# Redesigning a Minibinder Against a Pyridoxamine 5'-Phosphate Oxidase Family Protein

The target is a pyridoxamine 5'-phosphate oxidase family protein from a Deltaproteobacteria bacterium, and the binder is an 88-residue helical minibinder.

Target sequence: MDFTLRKINVKDTKKLTEQLHELFFTQPLAVLSTTGNSQPYCSLIAFAITDDLKDMIFATSRSTRKYTNIKSNARVSLLIDNRSNEVSDFHNAMAVTATGEVTEISEQEEPDCLRIYLKKHPHLEEFVMSPTSALMRVEVGKYYVVRRFQNVMVLQIRQ

Starting binder sequence: SGAEEARFQAKLKDLKNEAQSLKRWINWRYKKGKGFEELQAKLRIEQGKSKDLRAQVAAVENNDELKEARAEHERVLKSTEAVLKAFQ

Folding the sequences together gives this model.
């Protein structure tokens, strides 16, 4: 990766942040990548984002492979994009990889996280409230933002 | 051993997380005012899970944190029973 956020003025960082908010508001699903026994595993999740872009929230049944993987390895990545699966994607699509660590939401965090999750996904209330569901928080370390196929920018969130 | 301690701490965390999910479900169902029969069915399922968890924990060394996690899970079950009784 040959570029950094170095020398990005406040206006450019604010524009990138606004583009991330728009992508995350308009896209309901992310691809979650987990690892168990050295085997990567990809699955779809419904995600929500905090206003400061520092945390992503999702829910999963405790019986899923993604949950089992997270228990053994909390390091994950998420892919969110707006691709249309057409050739124009090479010029127009935005893809974002978030990397970070997942924890299960504490009792203290739960009311705020449920509010954020259900604001975006009110249709998933019965799912997230199920006794078999785990509510998860991804502490985002970095966003890798890719535009025009190979134009990669890195936004550092946590050290 | 270190492996034994790691398994114990993982089990303790599982019990705490499962109790939290059950508390969330109970509070949500109570607020929604679901019918008595549906709550009874759920209570029977969760009581079975609690029984299974007790069986799983039986081989783990006694300590205060595990005892507290089991007590919290049992308190949540008793809370569910009280909600069902209130609907009678």
């Amino acid at each position: 990766m040959d570029f950094t956020l170095r020398k990005i003025n406040v206006k450019d960082t604010k524009k990138l942040t606004e583009q991330l908010h728009e992508l995350f508001f308009t896209q309901p699903l992310a691809v979650l990548s987990t690892t168990g026994n050295s085997q990567p595993y990809c699955s779809l999740i419904a995600f929500a984002i905090t206003d400061d872009l520092k945390d992503m929230i999702f829910a999963t049944s405790r019986s899923t492979r993604k949950y089992t993987n997270i228990k053994s390895n909390a390091r994950v990545s998420l892919l969110i994009d707006n691709r249309s699966n057409e050739v124009s994607d090479f010029h127009n699509a935005m893809a974002v990889t978030a990397t970070g660590e997942v924890t299960e939401i504490s009792e203290q965090e739960e009311p705020d996280c449920l509010r954020i999750y259900l604001k975006k996904h009110p249709h998933l209330e019965e799912f997230v409230m199920s006794p078999t569901s785990a509510l998860m928080r991804v502490e985002v370390g970095k966003y890798y933002v890719v535009r025009r196929f190979q134009n990669v920018m890195v936004l550092q969130i946590r050290q | 051993s270190g492996a034994e301690e790691a398994r114990f701490q993982a089990k303790l965390k599982d019990l705490k997380n499962e109790a939290q999910s059950l508390k969330r479900w109970i509070n949500w169902r109570y607020k929604k005012g679901k019918g008595f029969e549906e709550l009874q069915a759920k209570l029977r399922i969760e009581q079975g899970k609690s029984k299974d968890l007790r069986a799983q924990v039986a081989a783990v060394e006694n300590n205060d944190e595990l005892k507290e996690a089991r007590a919290e899970h049992e308190r949540v079950l008793k809370s569910t029973e009280a909600v069902l009784k209130a609907f009678q």

The structures and binding outcomes here are all computed from predicted interfaces; nothing has been measured.

The target's site is rich in acid: Glu104, Glu107, Glu110, Glu125 and Glu126. Among these lie the greasier Leu114, Met129 and Pro131, the basic Arg62 and Lys71, and exposed backbone at Ile105, Ser106, Val128 and Ser133.

The binder meets this site mainly with helix 1. Its Asp14 pairs with the target's Lys71, and its Lys23 with Glu107. Binder Arg24 does several jobs at once: a salt bridge with Glu110, packing against Leu114 and Met129, and hydrogen bonds to the backbone of Val128 and Ser133. Binder Trp25 and Trp28 cover Met129 and its surroundings, while Asn17, Glu18, Gln20 and Ser21 hold the edge near Arg62 and Glu104. Each mutant below is compared with the working design, the best one so far.

## E18S and R24L

This mutant changes two helix 1 contact residues, and predicted affinity falls. The working design stays as it is. In it, Glu18 packs on the target's Arg62 and Arg24 bridges Glu110. The model finds no settled pose for the mutant, so its new contacts cannot be read. A likely reason is lost charge pairing, since neither serine nor leucine carries a charge, but the two changes are not separated.

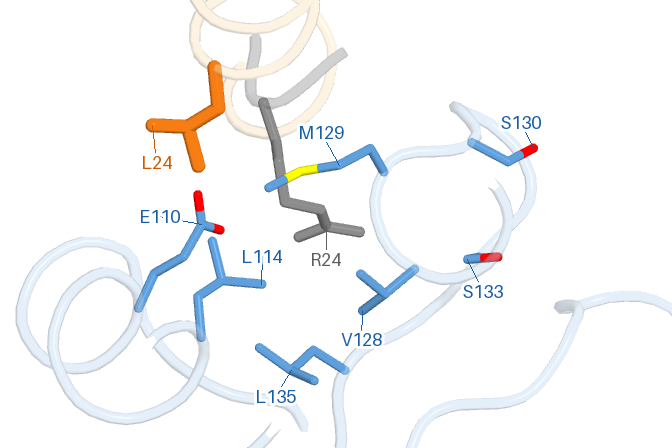
Close-up of R24L laid onto the earlier design's pose, with the old side chain gray, the new one orange and target residues including Glu110, Leu114 and Met129 blue. Here and below, any dashes link polar atoms that lie close in one sampled model; the description keeps to bonds found in a majority of the models.

## K34A and E37S

Lys34 sits in the loop after helix 1 and Glu37 at helix 2. Changing both is predicted to stabilize the complex, and the mutant becomes the working design. Neither position has a steady target contact before or after, so the contacts do not explain the gain.

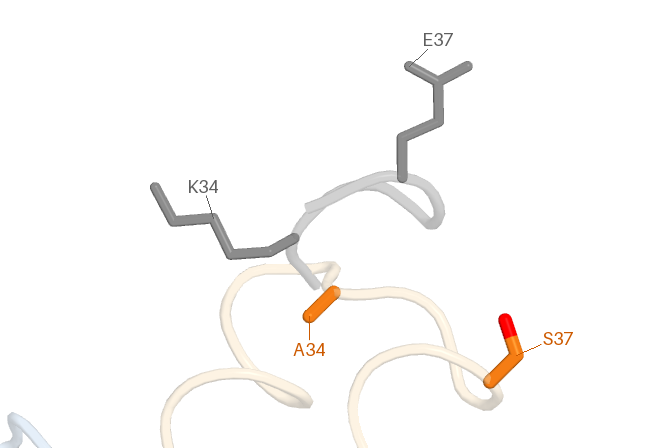
Close-up of K34A and E37S, with no target residue close enough to be drawn.

## Y30F and K31D

These neighbors lie late in helix 1, and neither steadily touches the target. Together they are predicted to be severely damaging, and the change is not kept. No reliable pose emerges. One plausible inference is electrostatic: K31D swaps a positive charge for a negative one on a helix that faces an acidic site.

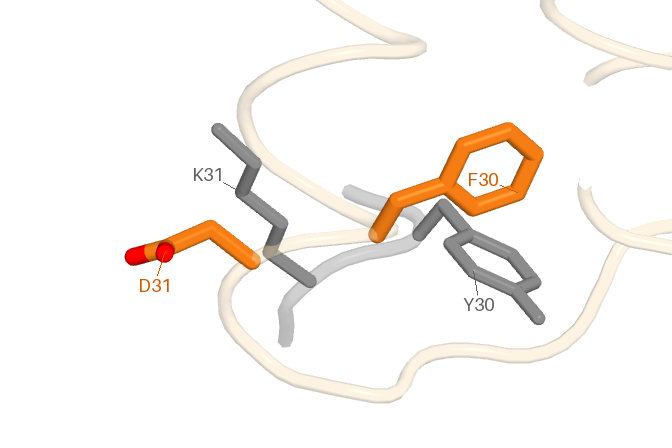
Close-up of K31D and Y30F laid onto the earlier design's pose, with no target residue close enough to be drawn.

## A3E and K67E

One change is near the start of helix 1, the other in helix 3. The mutant outperforms the working design in silico and replaces it. Neither residue contacts the target before or after, and the binder's Gln20 even loses its hydrogen bond to Glu110. The gain therefore has no visible cause at the interface.

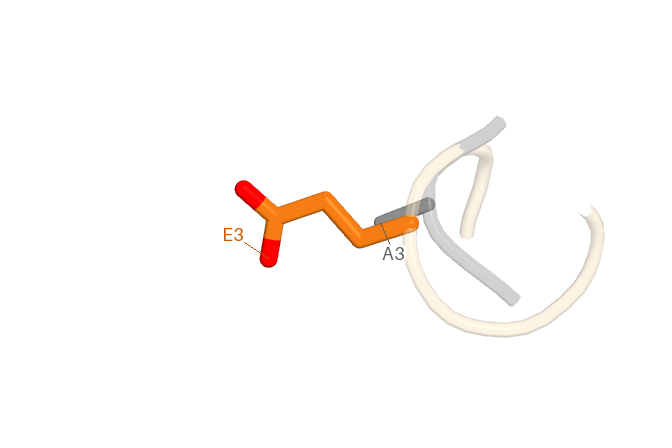
Close-up of A3E, with no target residue close enough to be drawn.

## K31D and F36N

Here K31D is paired with a change in the loop after helix 1. Predicted binding is far weaker, and the working design stands. Unlike the earlier K31D mutant, this one keeps a readable pose, yet neither position gains or loses a steady contact. The reversed charge at position 31 may again be unwelcome near so many target glutamates, though F36N could contribute.

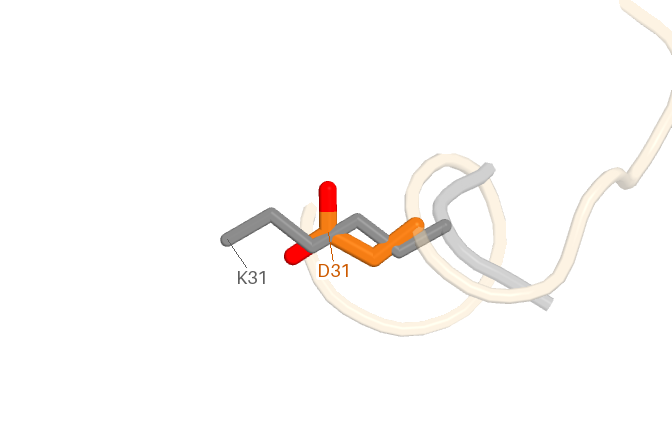
Close-up of K31D, with no target residue close enough to be drawn.

## Y30F and K31D, on the updated working design

The earlier pair is now tried in a background that carries A3E and K67E. It is again predicted to destabilize the complex strongly, and it is set aside. The pose is once more unsettled. The new background does not rescue the pair, which fits the same charge argument without proving it.

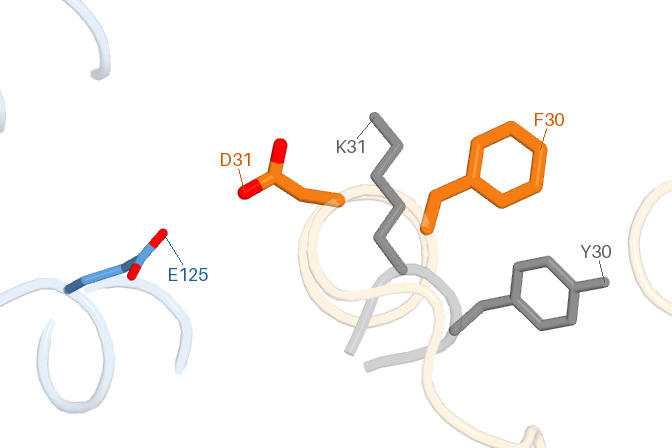
Close-up of K31D and Y30F laid onto the earlier design's pose, with the target's Glu125 drawn.

## Y30F and G33A

This mutant keeps Y30F but pairs it with a change at Gly33, close to the end of helix 1. Predicted affinity drops sharply, and the working design is unchanged. Neither original residue has a steady target contact, and the mutant gives no dependable pose, so the contacts offer no explanation.

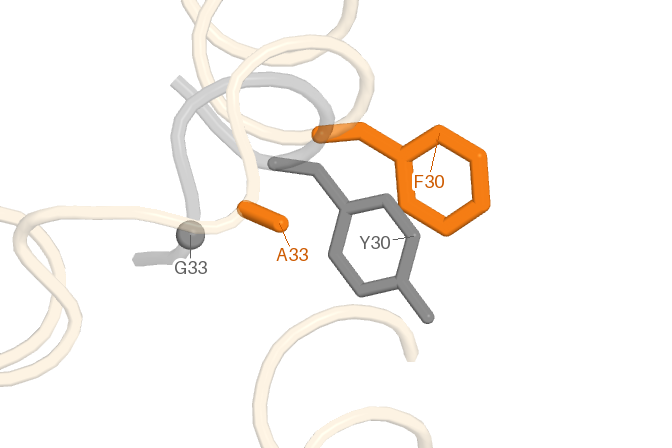
Close-up of Y30F and G33A, with no target residue close enough to be drawn.

## G33A, E68A and K85E

G33A returns, now with two helix 3 changes. The mutant underperforms badly in silico and is not carried forward. None of the three positions touches the target before or after. Elsewhere, the binder's Lys32 loses a salt bridge with Glu125 and Arg75 loses one with Glu107, while Gln20 regains its hydrogen bond to Glu110. Losing two charge pairs may hurt, but this mutant alone cannot show that it does.

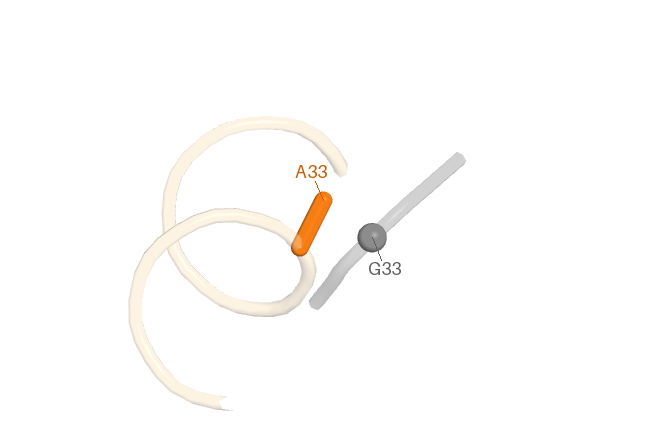
Close-up of G33A, with no target residue close enough to be drawn.

## Y30F, F36N and E61K

Two changes already seen in other company are joined by E61K, in the loop before helix 3. Predicted binding is much stronger, and this mutant becomes the working design.

The changed residues themselves make no steady contact. Around them, binder Leu77 now packs on Pro131, Trp25 on Met129, and Gln20 bonds to Glu110. In exchange, Gln20 loses the backbone of Ile105, and the Lys32 and Arg75 salt bridges disappear, just as in the previous mutant. Their loss is therefore not decisive by itself. Extra greasy packing may help, but credit cannot be divided among the three changes. Y30F and F36N are at least acceptable in this combination.

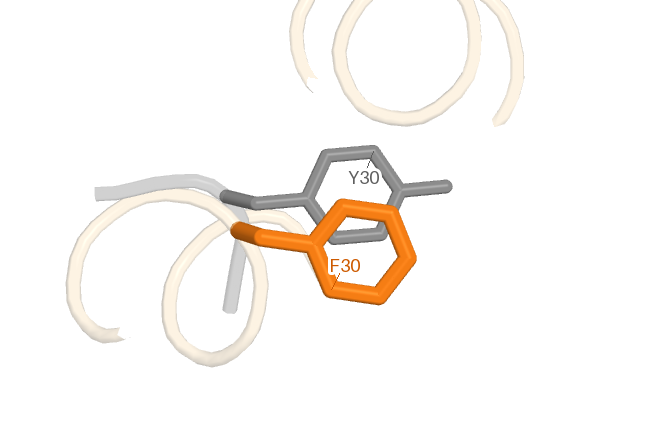
Close-up of Y30F, with no target residue close enough to be drawn.

## K23Q, R24K and L77I

These changes all fall on contact residues. Predicted affinity falls, and the working design remains. Gln23 loses the salt bridge with Glu107, as expected of a neutral side chain, although binder Arg54 picks one up. Lys24 keeps its bridge to Glu110 and its bond to the backbone of Val128, but loses Leu114 and the backbone of Ser133. Ile77 no longer packs on Pro131, and Gln20 lets go of the Ser106 backbone. Any of these losses could matter.

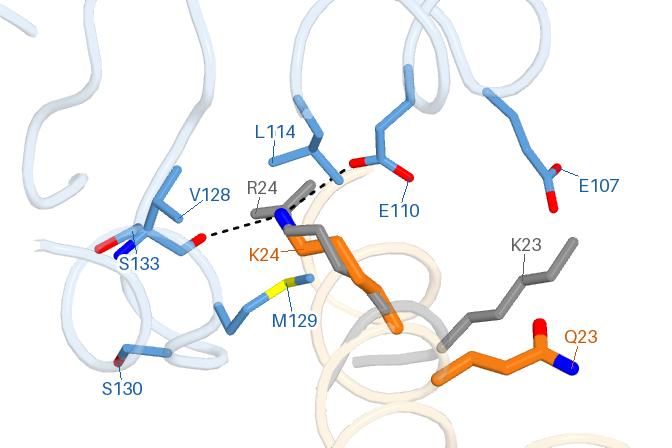
Close-up of R24K and K23Q, with target residues including Glu107, Glu110, Leu114 and Met129 drawn.

## N17R and Q20Y

Two larger side chains enter helix 1, and the mutant is predicted to be damaging, so it is dropped. Arg17 gains a salt bridge with Glu104 and a bond to the backbone of Ile105, but the binder's backbone bond to Arg62 is lost. Tyr20 keeps Glu110 and loses the Ser106 backbone. Nearby, Ser21 and Arg24 both lose the backbone of Ser133, and Arg24 loses Leu114. The added bulk may disturb neighbors more than the new charge pair helps.

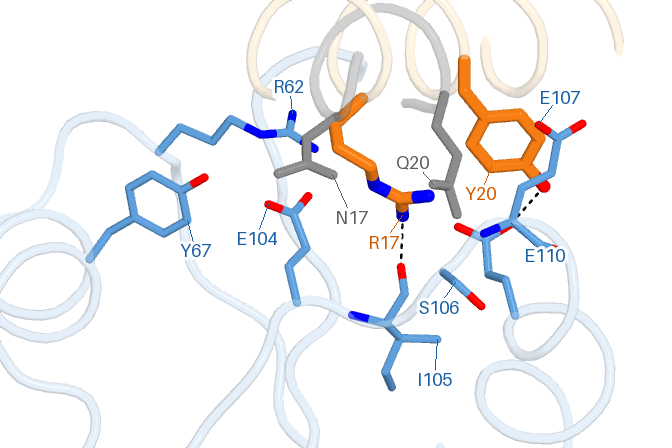
Close-up of N17R and Q20Y, with target residues including Arg62, Glu104, Glu107 and Glu110 drawn.

## E18R and R24D

Both changes reverse a charge at a contact position. The complex is predicted to be strongly destabilized, and the working design holds. No trustworthy pose is found. The inference is simple: Arg18 would sit near the target's Arg62 and Asp24 near Glu110, setting like charges against each other.

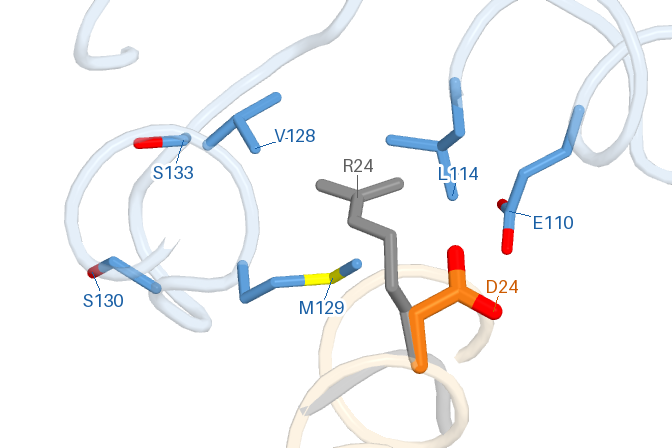
Close-up of R24D laid onto the earlier design's pose, with target residues including Glu110, Leu114 and Met129 drawn.

## S21Q and R24Q

Glutamine replaces both residues, and predicted binding is far weaker. The mutant is discarded. Ser21 normally bonds to Arg62 and the backbone of Ser133 and packs on Pro131; the mutant's pose is too uncertain to show what survives. Glutamine is polar but uncharged, so it cannot replace Arg24's salt bridge with Glu110. The larger side chain at position 21 may also contribute.

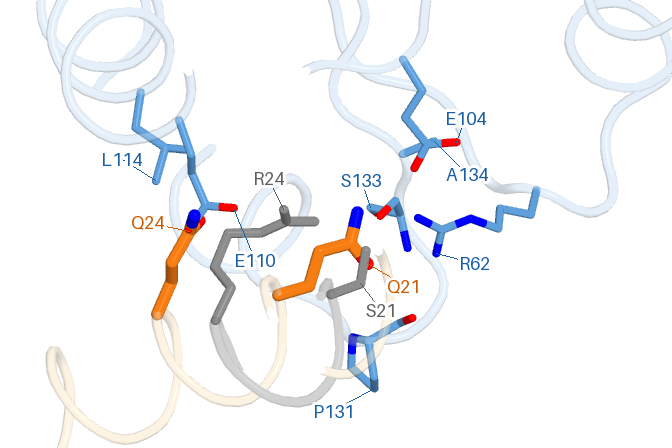
Close-up of R24Q and S21Q laid onto the earlier design's pose, with target residues including Arg62, Glu110, Pro131 and Ser133 drawn.

## R24D and L77V

R24D comes back beside a trimmed side chain in helix 3. Predicted affinity again falls steeply, and nothing is carried forward. The pose is unreliable. An acid facing Glu110 is the likelier problem, though valine may also cover Pro131 less well than leucine.

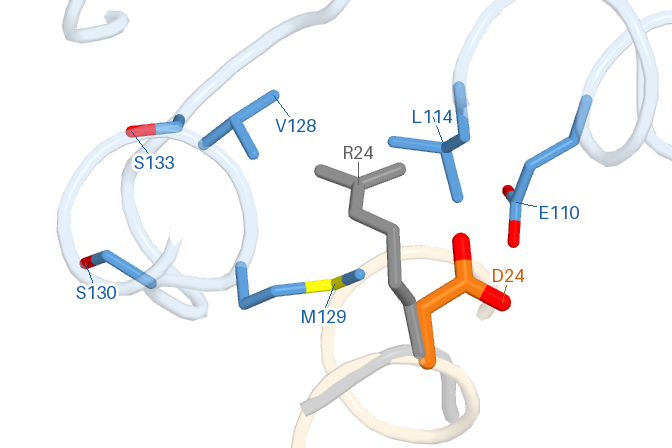
Close-up of R24D laid onto the earlier design's pose, with target residues including Glu110, Leu114 and Met129 drawn.

## N17K and W25S

This mutant underperforms the working design in silico and is not adopted. Lys17 keeps the backbone bond to Arg62 and reaches the Ile105 backbone, but loses its hydrogen bond to Glu104. Ser25 bonds to the backbone of Met129 yet no longer packs on that residue. Arg29 gains a salt bridge with Glu126, while Arg24 loses Leu114 and the Val128 backbone, and Gln20 loses that of Ser106. Serine's small, polar side chain probably cannot replace tryptophan's greasy surface.

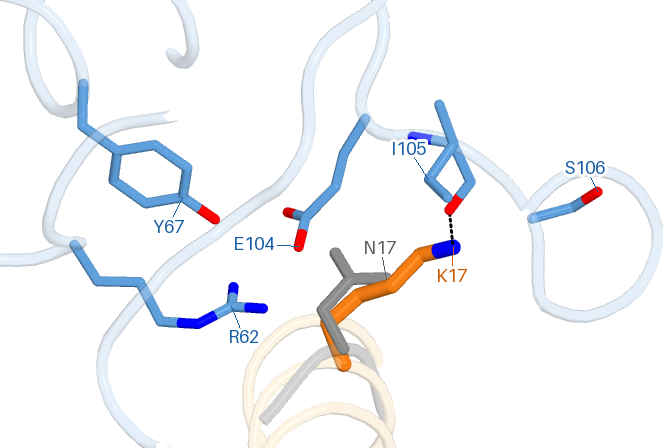
Close-up of N17K, with target residues including Arg62, Glu104, Ile105 and Ser106 drawn.

## The final design

The best design overall is the Y30F, F36N and E61K mutant, which also carries K34A, E37S, A3E and K67E. It is predicted to bind far better than the starting design, with a confidently modelled interface.

Final binder sequence: SGEEEARFQAKLKDLKNEAQSLKRWINWRFKKGAGNSELQAKLRIEQGKSKDLRAQVAAVKNNDELEEARAEHERVLKSTEAVLKAFQ

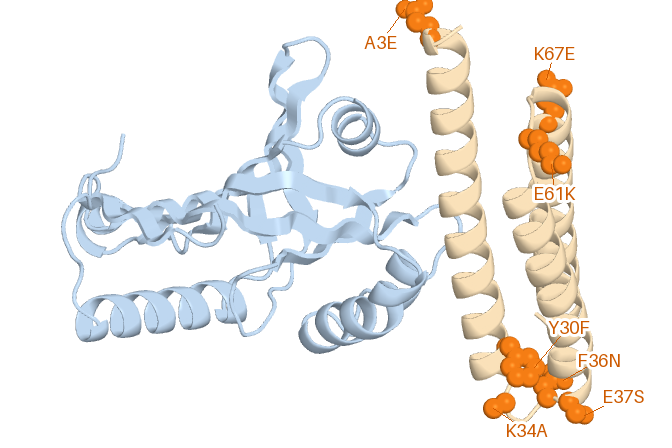
The whole final complex, with the target pale blue, the binder pale orange and the side chains that differ from the start shown as orange spheres.

## What this target wants from a binder

The predictions favor a helix that brings positive charge to the target's glutamates and greasy surface to Met129 and Pro131. Position 24 is the clearest case. Arginine serves Glu110, Leu114, Met129 and two backbone sites together, and mutants with leucine, lysine, glutamine or aspartate there all do worse. Each carries other changes, so the evidence is strong but not isolated. Lysine keeps the most contacts, and aspartate is best avoided.

Around it, the predictions favor a positive residue at 23 for Glu107, a broad aromatic at 25, compact polar residues at 17, 20 and 21, and leucine at 77. Glutamate at 18 suits Arg62. These preferences also rest on combined changes.

Away from the contacts, K31D and G33A appear only in mutants that fare far worse, so Lys31 and Gly33 are sensibly left alone. Yet every improvement comes from positions without steady target contact. The practical lesson is to protect the contact face of helix 1 and explore the surrounding positions, testing changes singly where possible.